Q: What are the two sequences?

A: The target is a lysozyme inhibitor LprI N-terminal domain-containing protein from Solirubrobacter, possibly just one domain of it: MRWCALVLGLIVVGCGGPDREAFVREANTACRDRAAGQEALGALPTDELLDASTKLYEQELARLKALEPPEKDRAAHARWVRANAEVVEAWRRYAADADSRAARERVLVRFDRAAELAGELGLSQCDG

The starting binder is a 125-residue nanobody: QVQLVESGGGLVQAGGSLRLSCAASGRTKTIAMNGWFRQAPGKEREFVAAIRKDGGSTYYADSVKGRFTISRDNAKNTVYLQMNSLKPEDTAVYYCAASFIDSDDYSSEEEYDYWGQGTQVTVSS

Co-folded model of the target and the binder:
């Protein structure tokens, strides 16, 4: 059941709760924008590429945190945001130690988890 | 995870042609760069060709320039290696590889995160 709101001075007839279509659209836009930003980086020396990629994932995470999911998706959205925070942390550690194979592999593991959770939410631009 | 499967290898006479395919499945949207490497018996694995997802820029080892062409079909998640004017020294197991990072270190094995099992190419004299 959706929330309905009445605004003083204007009559706005709406059913409450965040719109799932808007949530999906905004989430997919954030993921698409991050992917496009990475594509636009092109070929860079490794250290510069890792730093720039980390910033793109930080920007994406901020947008994902700001999304308003419908009530039924709140728990899944929270898990997905935490998984993306782990992606960002893995990128930061890899950027700080670009020769570490373990740090690089950790990024891949965190990607897979975040992509899995995006798929459960139906986020086609975020699920890998 | 991403899985890569090569196909198209075989026996061919010197001067002949083969087209190798590398089909990707799984979380393929994470792939930023694809490569082909080869390993002849008793030798280290060596770079052959790479292609970037961004813009489709291609790179080749000097030994194959002008004879080999790498290409990608994004709709099929498949990378190809067209090998023309084959020589006996092209005999090797050919591996496709994929990286989640689009870096200028495209010829380094360490930049590739996923690998196929390899396909044998044998060029008879």
């Amino acid at each position: 059941m959706r929330w309905c709101a009445l605004v003083l001075g204007l009559i706005v007839v709406g059913c409450g709760g965040p719109d799932r279509e808007a949530f999906v659209r905004e989430a997919n836009t954030a993921c698409r924008d991050r992917a496009a930003g990475q594509e636009a980086l092109g070929a860079l020396p490794t250290d510069e590429l890792l730093d720039a990629s980390t910033k793109l994932y930080e920007q994406e995470l901020a947008r994902l945190k700001a999304l308003e999911p419908p009530e039924k998706d709140r728990a899944a959205h929270a898990r997905w945001v935490r998984a993306n925070a782990e992606v960002v942390e893995a990128w930061r550690r890899y950027a700080a130690d670009a020769d570490s194979r373990a740090a690089r592999e950790r990024v891949l593991v965190r990607f897979d988890r975040a992509a899995e959770l995006a798929g459960e939410l139906g986020l086609s631009q975020c699920d890998g | 995870q991403v899985q890569l499967v090569e196909s198209g290898g075989g026996l061919v006479q010197a001067g002949g042609s083969l087209r190798l395919s590398c089909a990707a499945s799984g979380r393929t949207k994470t792939i930023a760069m694809n490569g082909w490497f080869r390993q002849a018996p008793g030798k280290e694995r060596e770079f052959v060709a790479a292609i970037r997802k961004d813009g489709g820029s291609t790179y080749y080892a000097d030994s194959v320039k002008g004879r080999f062409t790498i290409s990608r079909d994004n709709a099929k998640n498949t990378v190809y290696l067209q090998m023309n004017s084959l020589k006996p020294e092209d005999t090797a197991v050919y591996y496709c590889a994929a990286s989640f990072i689009d870096s200028d270190d495209y010829s380094s094995e360490e930049e590739y995160d996923y690998w196929g099992q390899g396909t044998q190419v044998t060029v008879s004299s």

Q: Where does the nanobody sit?

A: On a largely helical surface. In its CDR3, F100 and I101 lie against target W91 and R104, while E111 and D113 form salt bridges with that arginine. CDR2 meets target E39 and A43, and CDR1 reaches target A115, E116, D127 and G128. Numbering is sequential along each chain, not by an antibody scheme. All structures and binding effects here are computed, and none is measured.

Q: In the first trial, is the binder mutation Y112I likely to hurt the interaction?

A: Yes, it is predicted to hurt badly. This CDR3 tyrosine only grazes target R104, yet with isoleucine no reliable bound structure emerges. So slight a contact doesn't explain the loss; the ring may support the loop's shape.

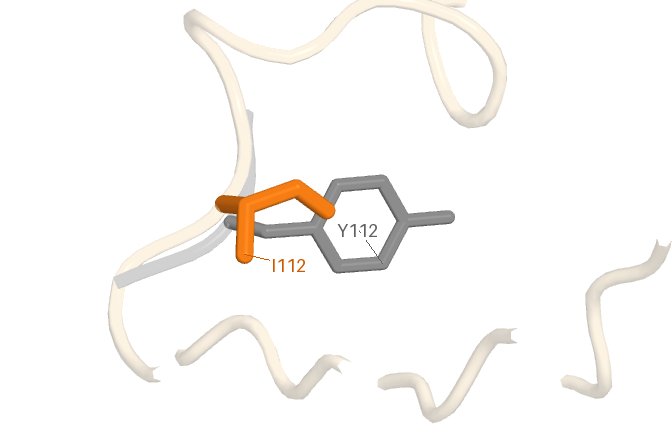
Y112I overlaid on the earlier pose, with the old side chain gray, the new one orange, and no target residue (blue in these close-ups) near enough to draw. Only one of the repeated predictions is pictured each time, with dashes for its possible hydrogen bonds; a bond that most other predictions lack is treated as absent in the text.

Q: Does G55P weaken or strengthen binding?

A: It weakens predicted binding greatly. G55 in CDR2 has no lasting contact with the target, but the proline variant cannot be placed with confidence. Proline restricts the backbone and may disrupt a turn that glycine allows.

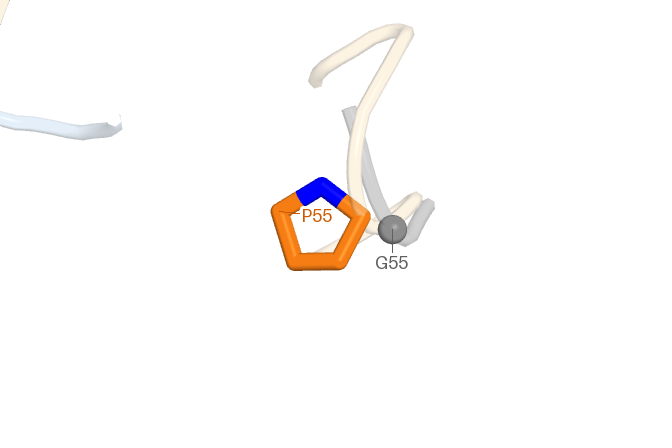
G55P overlaid on the earlier pose, with no target residue close enough to show.

Q: Does D105S/Y114R reduce the binder's affinity?

A: Yes, predicted affinity falls sharply. In CDR3, D105 brushes target T46 and Y114 brushes target L108. The double mutant has no dependable pose, so neither mutation can be singled out, and the starting design stays the best so far.

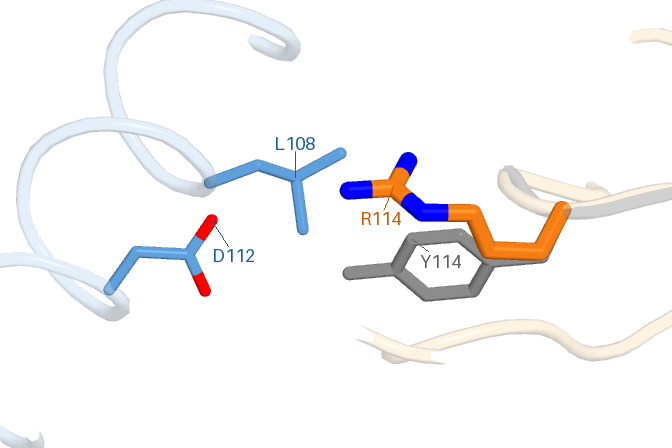
Y114R overlaid on the earlier pose, beside target L108 and D112.

Q: Would you expect D54N to loosen the binder's hold?

A: No, the modelled hold tightens. D54 in CDR2 puts a negative charge beside target E39. Asparagine keeps the packing and adds a hydrogen bond to the E39 backbone, while binder R27 gains a salt bridge with target D112. Relief of charge repulsion probably helps. D54N is carried forward in the best design so far.

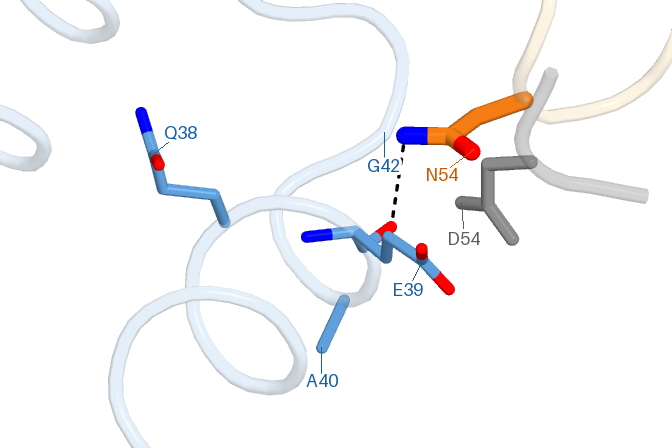
D54N beside target Q38, E39, A40 and G42.

Q: Any binding benefit from R27V?

A: None; it is a large predicted liability. R27 in CDR1 lies against target D112, A115, D127 and G128, pairing its charge with D112. With valine, no convincing complex forms. A short, branched, nonpolar side chain may suit this polar edge poorly.

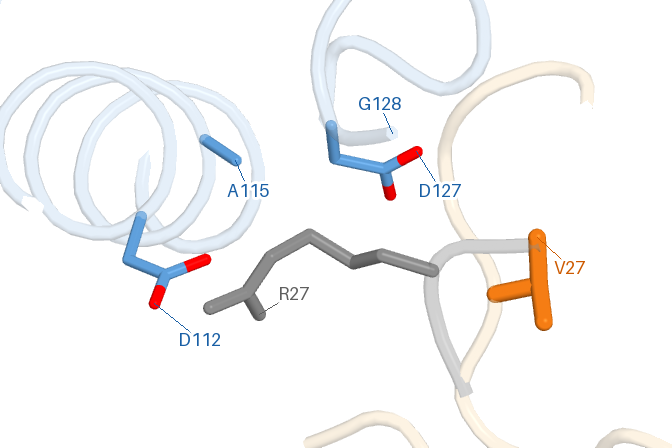
R27V overlaid on the earlier pose, near target D112, A115, D127 and G128.

Q: Should I worry that G26H might wreck binding?

A: Yes, binding is predicted to worsen greatly. This CDR1 glycine skims target G128, and histidine skims D127 instead. Binder K29, T30 and K53 gain packing, while I101 loses it against target R104. These shifts don't clearly account for the drop.

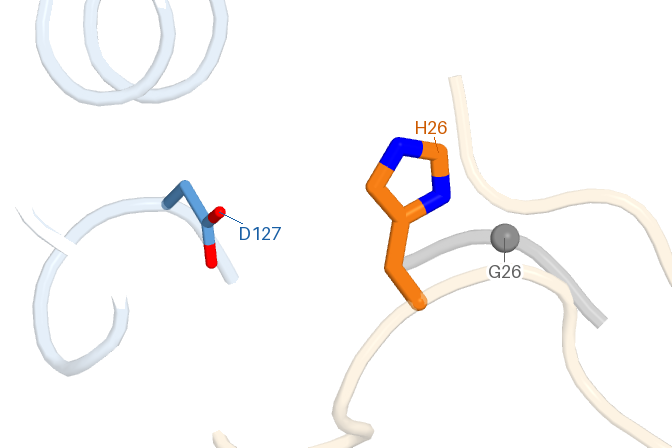
G26H next to target D127.

Q: Is I101Q/E111Y likely to hurt the interaction?

A: Yes, severely, by prediction. In CDR3, I101 packs against target Y94 and R104; glutamine hydrogen-bonds to them instead and touches L49. Tyrosine at binder 111 keeps the backbone hydrogen bond to target R104 but loses the salt bridge. Binder D105 gains a hydrogen bond to target T46. The new polar contacts apparently don't compensate, though this trial cannot divide the blame.

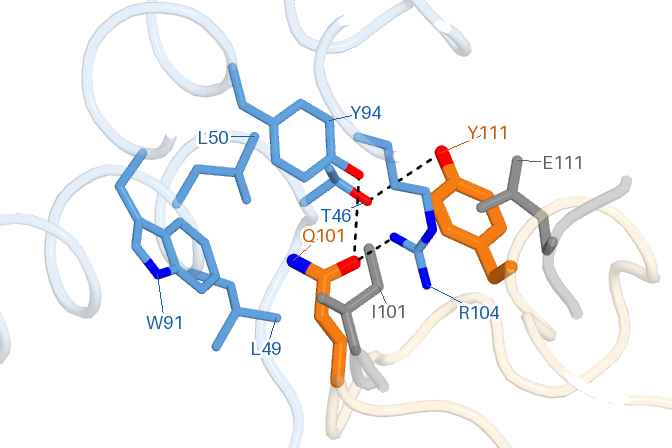
I101Q/E111Y with target T46, L49, L50, W91, Y94 and R104.

Q: Does N54S/I101L weaken or strengthen binding?

A: It strengthens predicted binding. Serine keeps asparagine's contacts with target E39. Leucine retains isoleucine's packing against target Y94 and R104 and also reaches L49, L50 and W91, while binder D102 gains contacts with target G42 and A43. Better filling of a hydrophobic patch is plausible, but neither mutation is isolated. Both are carried into the best design so far.

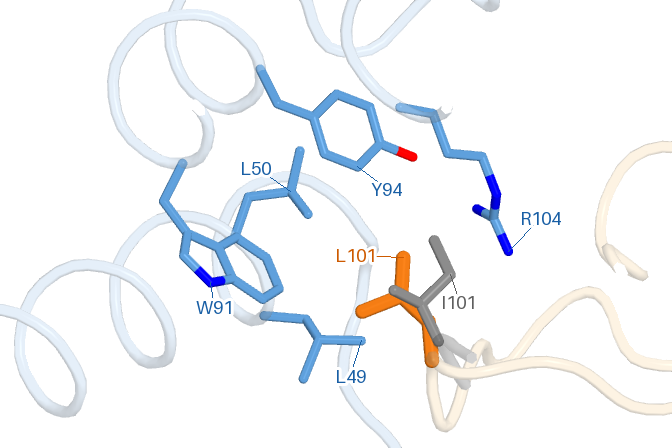
I101L among target L49, L50, W91, Y94 and R104.

Q: Does D102N reduce affinity?

A: No, it raises predicted affinity. D102 in CDR3 touches target G42 and A43, hydrogen-bonding to the A43 backbone. Asparagine bonds to the G42 backbone instead, still rests on A43, and pairs main chain to main chain with target L44. Binder D104 also pairs with L44, and binder S103 bonds to target T46.

Meanwhile binder S54 shifts its hydrogen bond from the backbone of target E39 to the side chain, and binder L101 loses target L49 and Y94. The neutral amide seems to seat CDR3 better along the target's loop. D102N joins the best design so far.

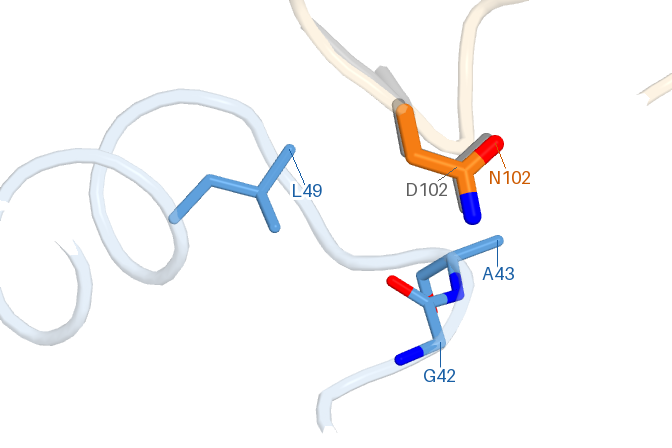
D102N near target G42, A43 and L49.

Q: Would you expect L101D to loosen the hold?

A: Yes, the computed hold is far looser. Leucine packs against target L50 and W91; aspartate trades these for a touch on L49 and a salt bridge with R104. Binder F100 and N102 also lose contacts. The salt bridge probably cannot repay putting a charge in a hydrophobic patch.

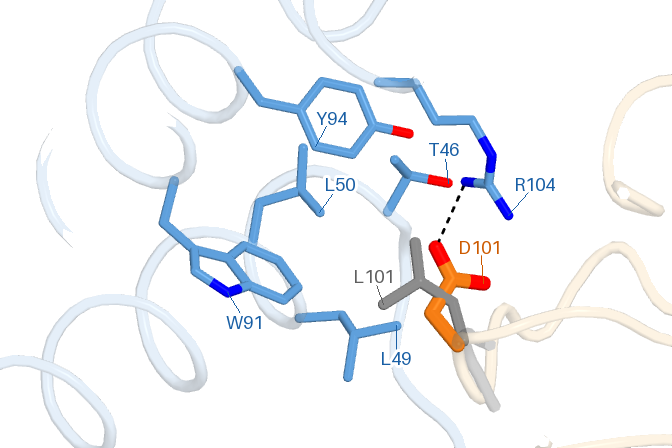
L101D amid target T46, L49, L50, W91, Y94 and R104.

Q: Any benefit from L101V?

A: None; the predicted cost is large. Valine touches only target R104, giving up L50 and W91. Binder K29 gains a backbone bond to target G128, but binder N102 loses its contacts with target A43 and L44, and S54 its hydrogen bond to target E39. Being hydrophobic seems insufficient here without leucine's reach.

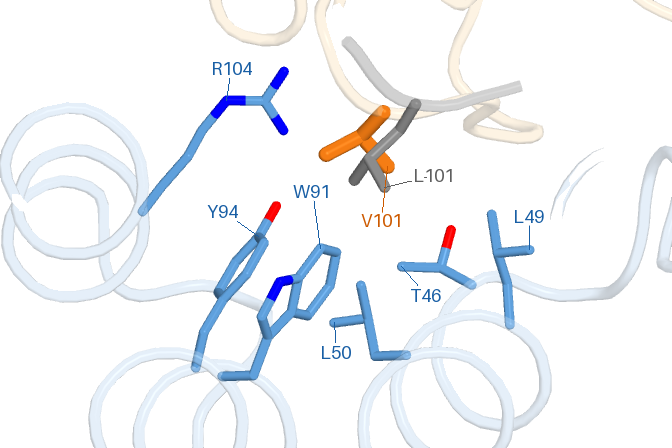
L101V with target T46, L49, L50, W91, Y94 and R104.

Q: Should I worry that N102T might wreck binding?

A: Yes, modelled binding is much worse. Threonine still bonds to the backbone of target G42 but loses A43 and the main-chain pairing with L44. Binder S103 lets go of target T46, and packing shifts at binder T30, F100 and L101. Branching close to the backbone may disturb how the loop lies.

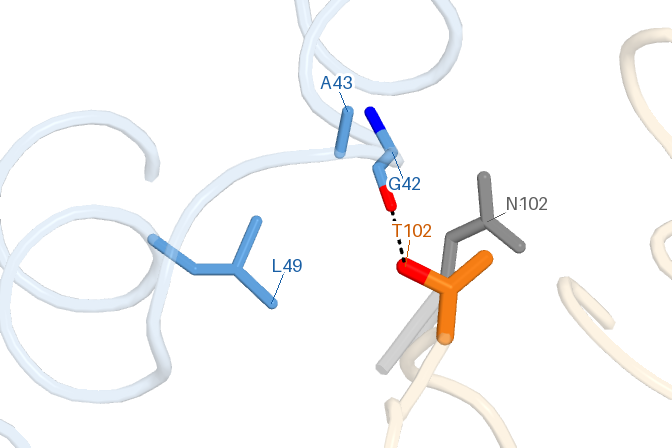
N102T beside target G42, A43 and L49.

Q: Is F100L likely to hurt the interaction?

A: Yes, a large loss is predicted. This CDR3 ring nestles among target W91, R104, V107, L108 and F111. Leucine keeps only W91 and L108, and binder L101 loses target L50. The pocket appears to need a broad aromatic side chain.

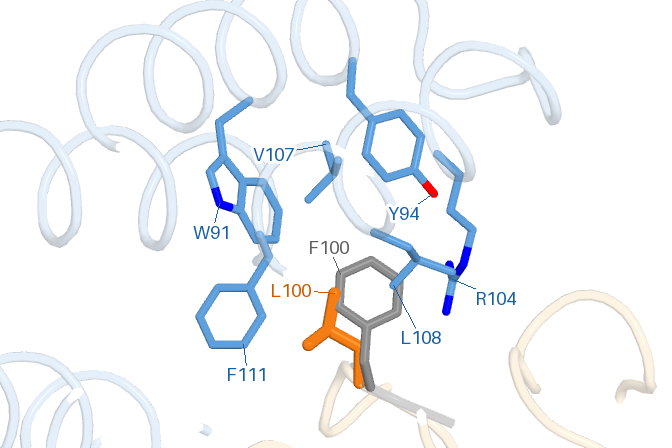
F100L among target W91, Y94, R104, V107, L108 and F111.

Q: Does E111Y alone weaken or strengthen binding?

A: It weakens predicted binding. Tyrosine retains the backbone bond to target R104 but forfeits glutamate's salt bridge there and its hydrogen bond to target T46. Binder L101 gains packing against target L49, Y94 and R104, without offsetting the loss. An acid seems the better partner for this arginine.

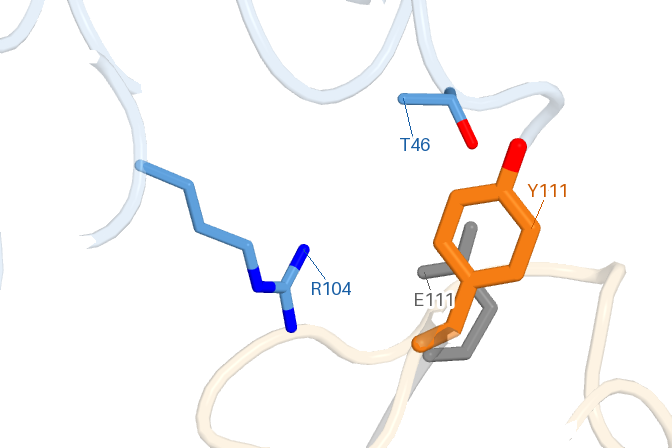
E111Y near target T46 and R104.

Q: Does R27Q reduce affinity?

A: No, predicted affinity stays about the same. Glutamine keeps arginine's packing against target A115 and G128, dropping E116 and D112, salt bridge included. Binder L101 picks up target L49. Given valine's result, length or polarity probably matters more here than charge. The best design so far keeps R27.

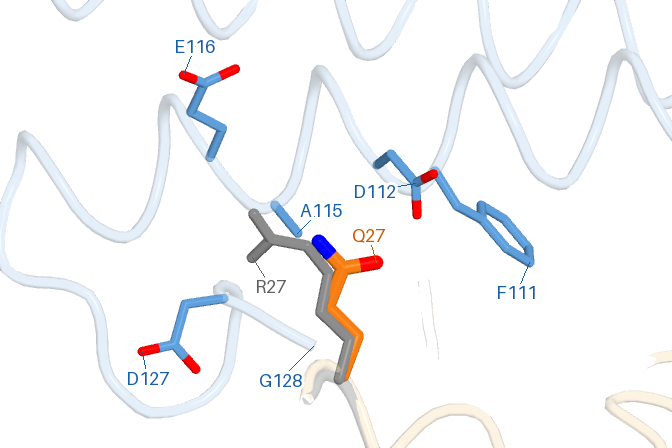
R27Q with target F111, D112, A115, E116, D127 and G128.

Q: Would you expect S99Q/D113W to loosen the hold?

A: Yes, greatly, in the prediction. Both CDR3 residues engage target R104, S99 by a hydrogen bond and D113 by a salt bridge. Glutamine makes no stable contact, and tryptophan only packs, against target Y94, R104 and L108. Despite some gains elsewhere, binder F100 loses target W91 and R104, and binder R52 loses target A43. Lost polar partners or added bulk could be responsible; the mutations aren't separated.

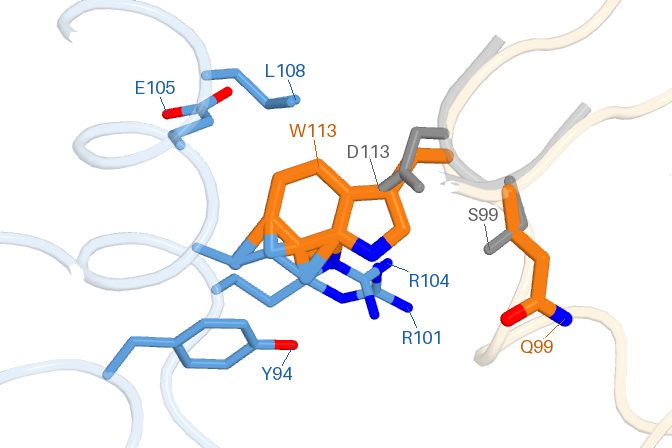
S99Q/D113W near target Y94, R101, R104, E105 and L108.

Q: Any benefit from N102Y/D104Y?

A: None; it is a predicted liability. Both CDR3 tyrosines lie against the target's loop, Y102 at G42 and A43, Y104 at A43 and L44. But the hydrogen bond to G42 and the main-chain pairings with L44 vanish. Binder S54 loses its bond to target E39, and packing around binder F100 and L101 rearranges. Bulk seems a poor substitute for those bonds, though either mutation could be responsible.

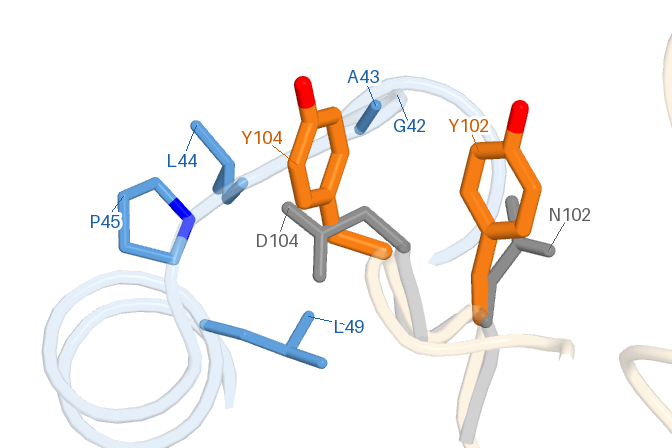
N102Y/D104Y along target G42, A43, L44, P45 and L49.

Q: Which design is best overall?

A: The one carrying D54S/I101L/D102N relative to the start. It is predicted to bind far better, with a confidently modelled interface: QVQLVESGGGLVQAGGSLRLSCAASGRTKTIAMNGWFRQAPGKEREFVAAIRKSGGSTYYADSVKGRFTISRDNAKNTVYLQMNSLKPEDTAVYYCAASFLNSDDYSSEEEYDYWGQGTQVTVSS

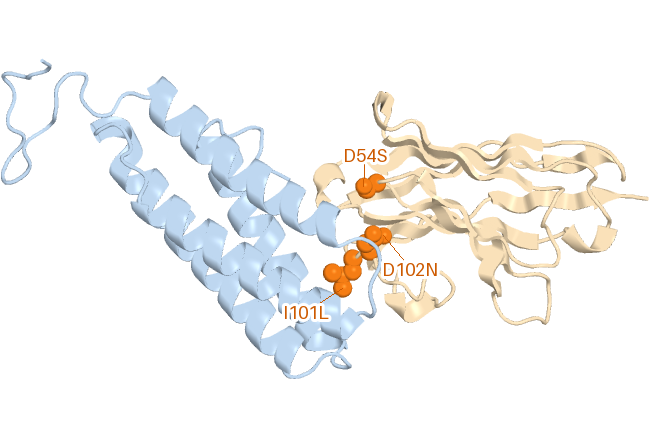
The whole final complex, with the target pale blue, the binder pale orange, and side chains that differ from the start as orange spheres.

Q: What does this target want from a binder?

A: The predictions favor a hydrophobic center with well-matched polar contacts around it. Binder 100 does best with phenylalanine, in the pocket of target W91, V107, L108 and F111, and binder 101 with leucine, reaching target L50 and W91. Target R104 appears to want acidic partners, supplied by binder E111 and D113, with S99 adding a hydrogen bond. Asparagine at binder 102 suits the backbone of the target's G42–L44 loop. Binder 54 favors a small neutral polar residue beside target E39, and binder 27 a long polar one, charged or not.

The predictions disfavor an acid facing target E39, short or charged residues at binder 101, and trading salt bridges or backbone bonds for aromatic bulk. They also favor keeping binder G26, G55 and Y112, where the replacements tried are costly even though these residues make little or no contact with the target.